The target was a DNA-binding NtrC family response regulator from Acidobacteriota.

Target sequence: MNDRPEIRVFVVDDEKVIASTLTTILKHSGFAAVAFTNPLDALSAADEKTPDLLISDVVMPELSGIELAIQLKKKAPSCKVLLFSGQAATADLLASARKGGHDFSLLAKPIHPTDLLNAIRELKN

Starting binder: MRRANQRLIEALERNIARLAPYESPWAIEQLKLFVDFMKDVRDKGEVTQATLDATRELVRAFQ

All structures and outcomes below came from computational prediction, and real binding may differ.

Round 1 made the substitutions Q30->M/A50->L. Binder Q30, in helix 2, had touched target I18 and I111 and hydrogen-bonded to the I111 backbone, while A50, in helix 3, had no lasting contact. Taken together, the pair appeared to favor predicted binding, and the variant became the reference, the design on which further changes were built. M30 lay against target L22, P110 and I111, L50 grazed target K27, H28 and G30, and binder E57 gained a salt bridge to K27. Neither substitution could be credited alone.

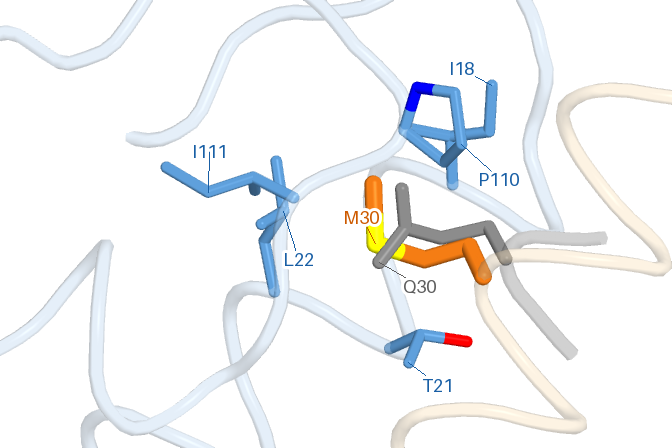
Q30->M near target I18, T21, L22, P110 and I111, with the old side chain gray, the new one orange and target residues blue. In every panel, a dashed line is a polar contact in that particular model; the text counts only contacts that most of the models share.

Round 2 tried L33->Y/A54->S. L33, in helix 2, had rested on the target loop at P110, I111 and H112, and A54, in helix 3, on target T24 and K27. The variant was predicted to bind far worse and was dropped. Y33 shifted to target H112 and P113, S54 hydrogen-bonded to target H28, and binder M30 lost target P110. The larger ring may have unseated helix 2, though the serine could also have contributed.

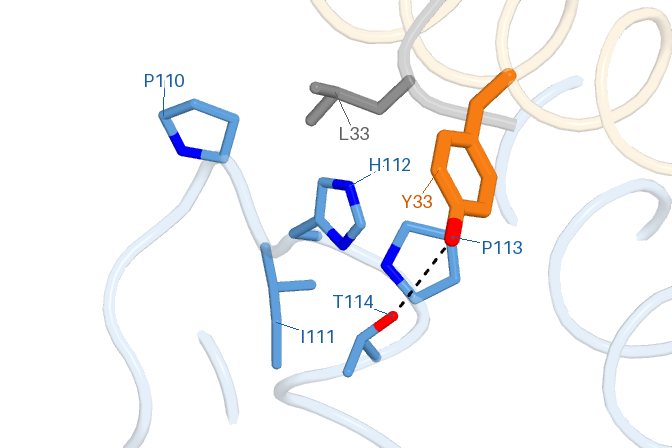
L33->Y beside target residues P110 through T114.

Round 3 introduced E23->F in a binder loop, where the glutamate had touched target V17 near the like charge of target E15. With E23->F, computed binding came out far weaker than for the reference. F23 still touched V17, but binder T51 and A54 lost their packing against target H28 and K27, respectively. Any relief of charge repulsion was perhaps outweighed by a shift in how the binder sat.

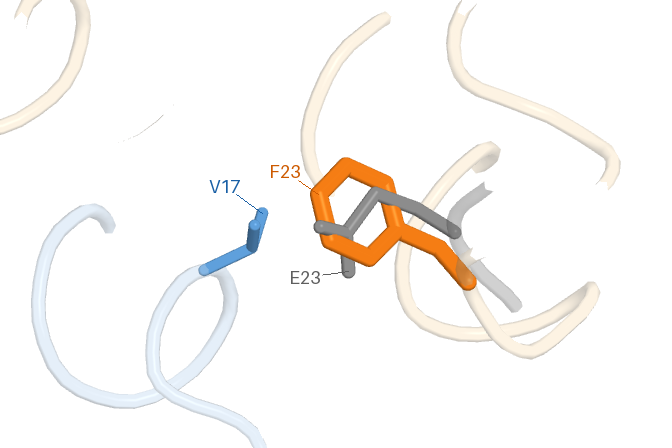
E23->F next to target V17.

Round 4 combined F37->D/E57->K. F37, in helix 2, had contacted target H28, H112 and P113, and E57, in helix 3, had paired with target K27. Together, these appeared to disfavor predicted binding strongly. The binder could not be placed reliably, so its new contacts were unknown. Putting a charge at a packing site and turning a salt bridge into repulsion were both plausible causes.

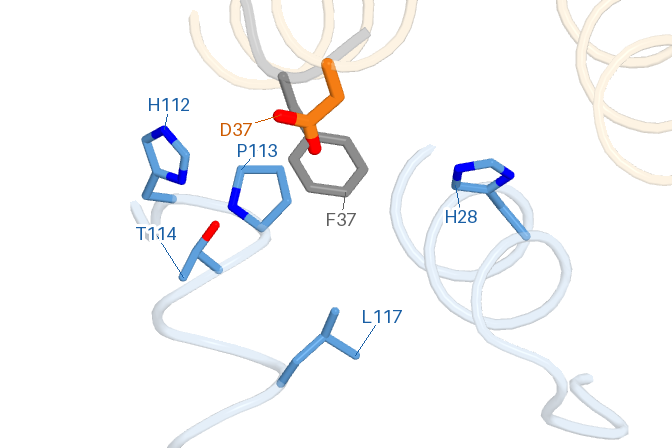
F37->D with target H28, H112 and P113.

Round 5 tested L33->F, replacing the leucine on target P110, I111 and H112. The variant bound worse, according to the prediction. F33 reached the same three residues, so the contacts did not explain the loss, though a rigid ring may have fitted this loop less comfortably.

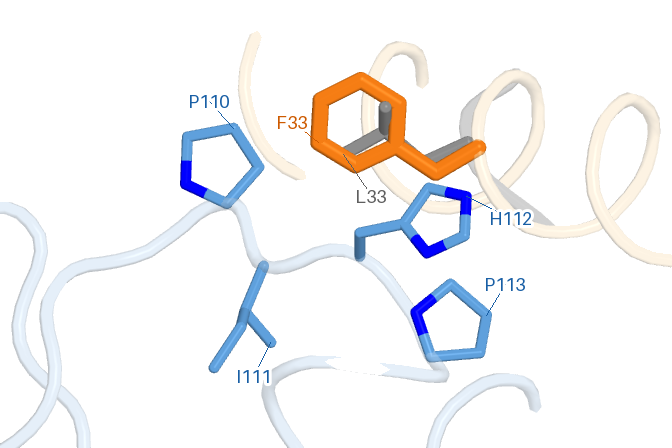
L33->F against target P110, I111, H112 and P113.

Round 6 paired L33->M/V41->I, changing that same leucine and a helix 2 valine that had leaned on target H28. Modelled binding came out about equal to the reference, which was retained. M33 kept the leucine's partners, and I41 only brushed H28. A flexible aliphatic chain seemed an acceptable stand-in at position 33.

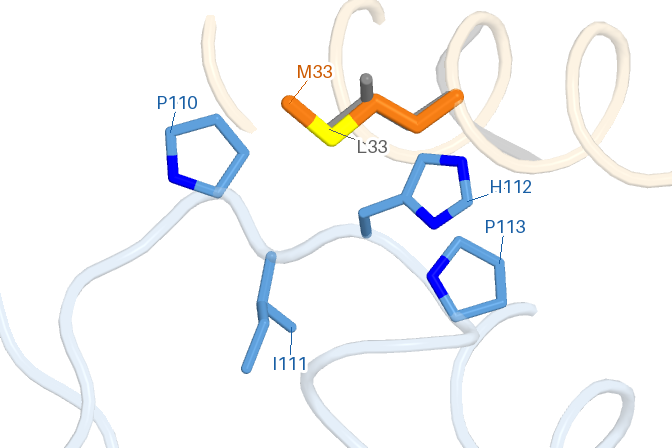
L33->M against target P110, I111, H112 and P113.

Round 7 made V41->H at the valine beside target H28. Taken on its own, it appeared to disfavor binding in the model. H41 made only a glancing contact with H28, and binder W26 lost target P110. A polar ring possibly suited this edge of the interface less than an aliphatic group.

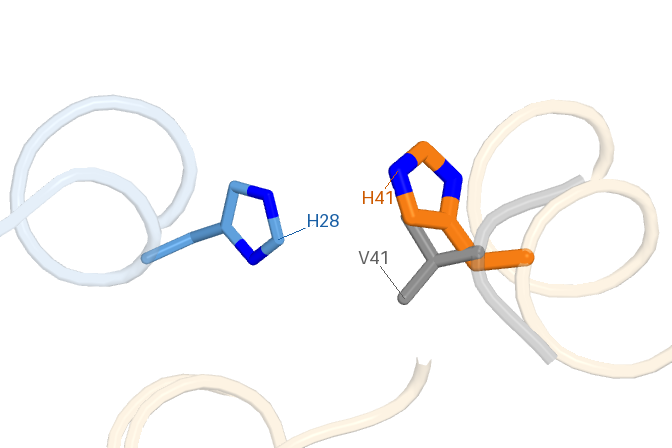
V41->H next to target H28.

Round 8 introduced W26->L in helix 2, where the tryptophan had covered target loop residues G86, K109 and P110. The variant was predicted to bind better and became the reference. L26 kept K109 and P110 while giving up G86, suggesting that a medium hydrophobic side chain fitted here more easily than a bulky indole.

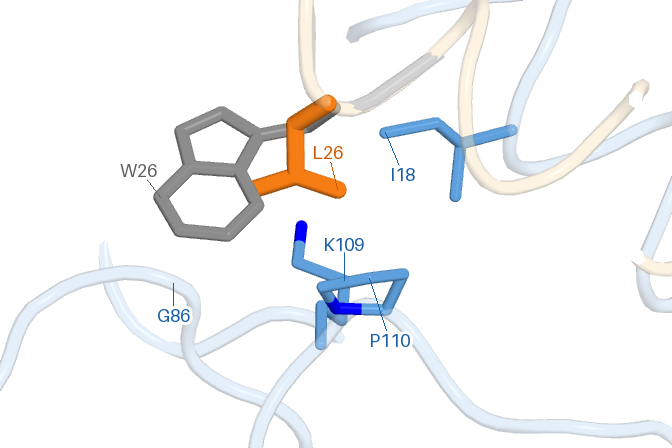
W26->L among target I18, G86, K109 and P110.

Round 9 tried F37->Y/F62->L. F37 had sat against target H28, H112 and P113, and F62, in helix 3, against target V17 and S20. Expected binding came out about level with the reference, and neither change was kept. Y37 added a hydrogen bond to H28, while L62 held only V17. Both may have been neutral, or a gain may have offset a loss.

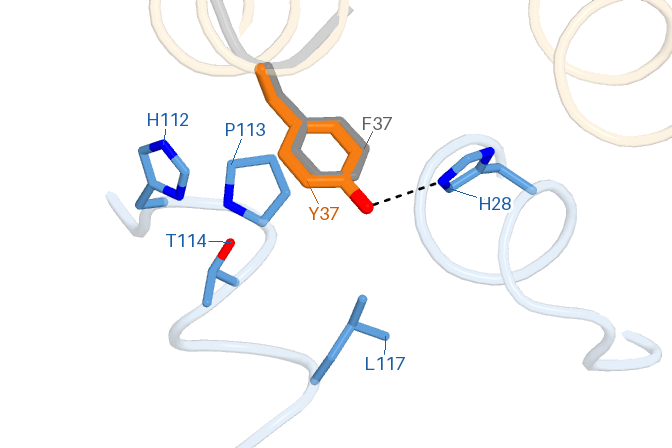
F37->Y with target H28, H112 and P113.

Round 10 combined M30->Q/V41->I. M30 had contacted target I18, L22, P110 and I111, while V41 by then scarcely reached target H28. Jointly, they appeared to favor predicted binding, and both entered the reference. Q30 lay against target T21, L22 and P110 and restored the hydrogen bond to the target I111 backbone. I41 remained marginal, and binder L58 gained target T21. Satisfying an exposed backbone group was a plausible benefit, although the glutamine was not tested alone.

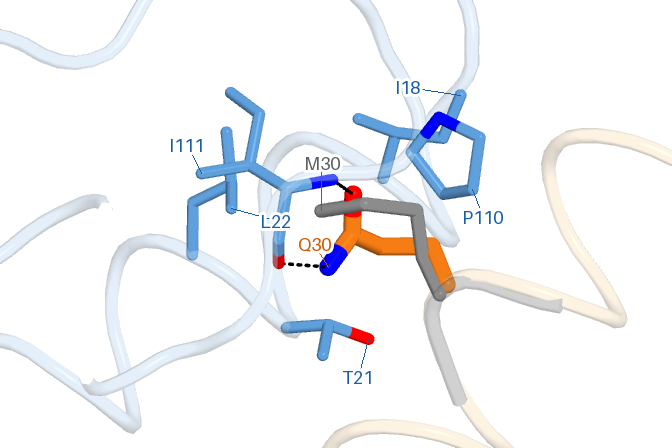
M30->Q among target I18, T21, L22, P110 and I111.

Round 11 made L26->A/I41->T. L26 had rested on target K109 and P110, and I41 had skimmed target H28. The variant was expected to bind worse. A26 lost both partners and merely grazed target I18, binder Q30 lost P110, and T41 still skimmed H28. Alanine was probably too short to cover the loop, though the more polar threonine may have shared the cost.

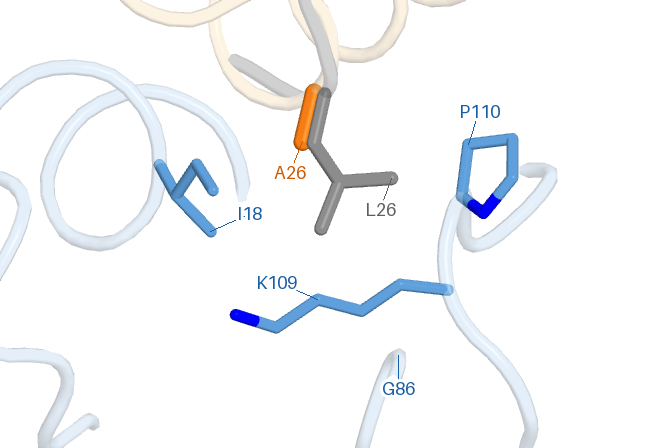
L26->A among target I18, G86, K109 and P110.

Round 12 tested N5->L/F37->W. N5, in helix 1, had made no persistent contact, while F37 had touched target H28 and P113. Computed binding came out about equal, leaving the reference unchanged. L5 stayed off the interface, and W37 additionally reached target I25, H112 and L117. The site apparently had room for a larger ring, with no evident reward for it.

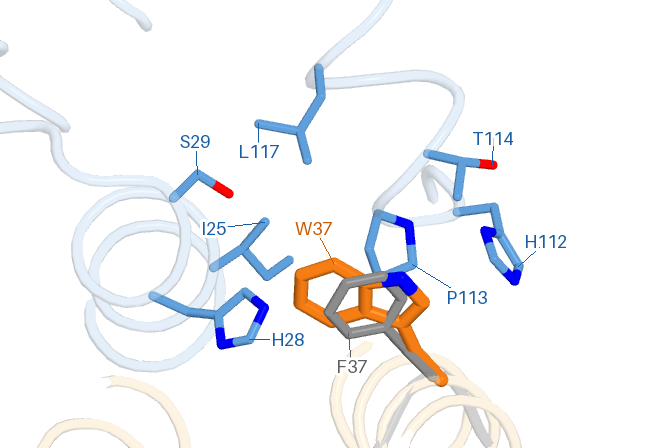
F37->W with target I25, H28, H112, P113 and L117.

Round 13 applied L33->F to the updated reference, whose leucine still lay on target P110, I111 and H112. On its own, it appeared to disfavor modelled binding strongly. F33 kept those partners, but binder L26 lost target K109, hinting that the ring disturbed neighboring packing along the loop.

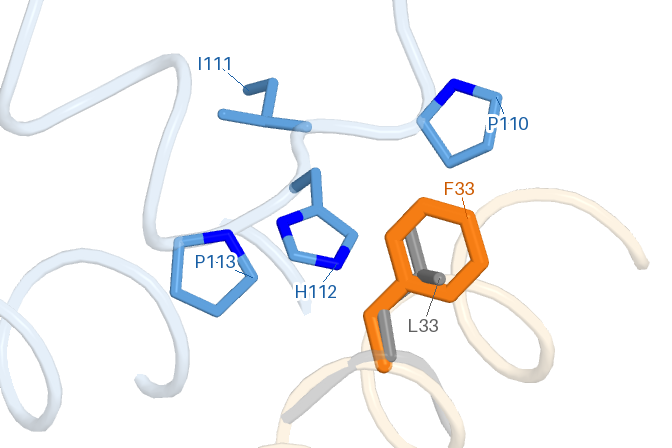
L33->F beside target residues P110 through P113.

Round 14 paired L33->A/F62->W, replacing that leucine and the phenylalanine on target V17 and S20. The variant was predicted to bind worse. A33 hardly reached the loop, W62 met target V17 and T21, and binder L26 and Q30 both lost some packing. Alanine may have left a gap, but its effect could not be separated from the tryptophan's.

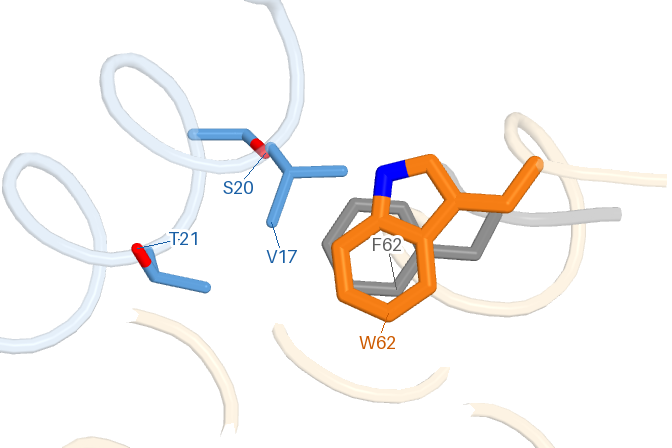
F62->W near target V17, S20 and T21.

Round 15 tried E23->Y/F34->V. E23 had touched target V17, and F34, in helix 2, had spanned T21, T24 and I25 on the target helix. Predicted binding came out far weaker than for the reference. Y23 kept V17, V34 lost T24, and binder Q30 lost target T21 and L22. Valine probably covered the helix less well, although an aromatic residue at 23 had already been costly alone.

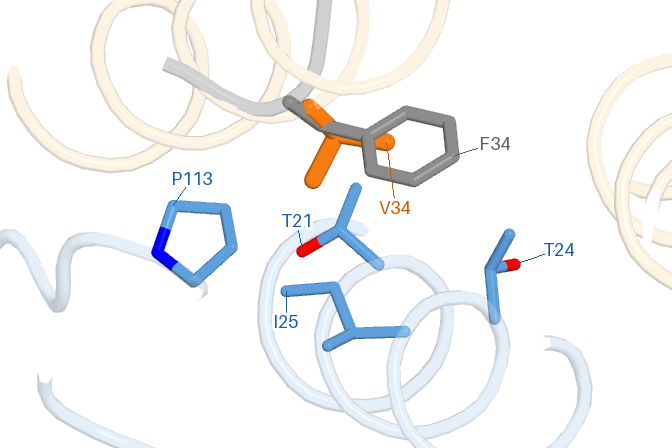
F34->V near target T21, T24, I25 and P113.

Round 16 made Q30->D/T51->H. Q30 had hydrogen-bonded to the target I111 backbone, and T51, in helix 3, to target H28. Taken together, they appeared to disfavor computed binding strongly. Neither new residue held a stable contact, and binder F37 lost H28. Aspartate, shorter and lacking an amide donor, likely could not replace glutamine, and histidine may have been too bulky at 51.

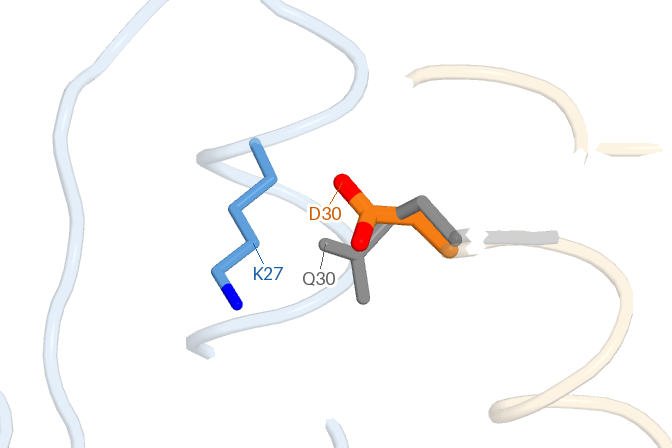
Q30->D with target K27, the old binder overlaid on the new pose.

The best design was the reference from round 10. It carried W26->L/V41->I/A50->L, had a confidently modelled interface, and was predicted to bind far better than the start.

Final binder: MRRANQRLIEALERNIARLAPYESPLAIEQLKLFVDFMKDIRDKGEVTQLTLDATRELVRAFQ

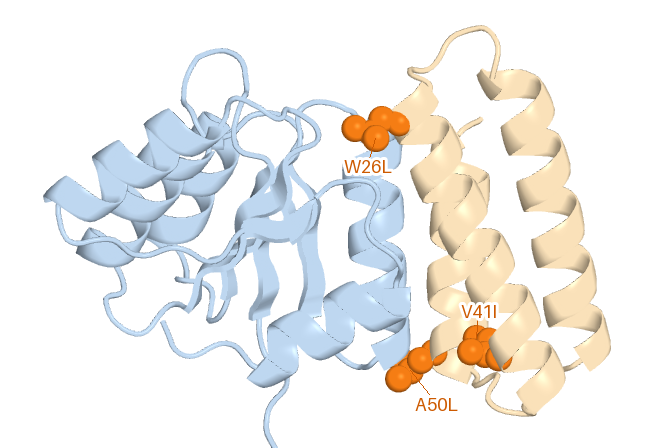
The final complex, with the target pale blue, the binder pale orange and side chains differing from the start as orange spheres.

Overall, the predictions favored moderately sized side chains along the target loop from K109 to H112: leucine at binder position 26, glutamine at 30 to reach the backbone, and leucine or perhaps methionine at 33. Against the target helix from K16 to H28, the favored designs kept binder F34, an aromatic ring at 37, hydrophobic residues at 58 and 62, the T51 hydrogen bond and the E57 salt bridge, with aliphatic residues at peripheral positions 41 and 50. The predictions argued against aromatic rings at 23 or 33 and histidine at 41 and, from paired substitutions only, against small residues at 26, 33 or 34 and aspartate at 30 or 37.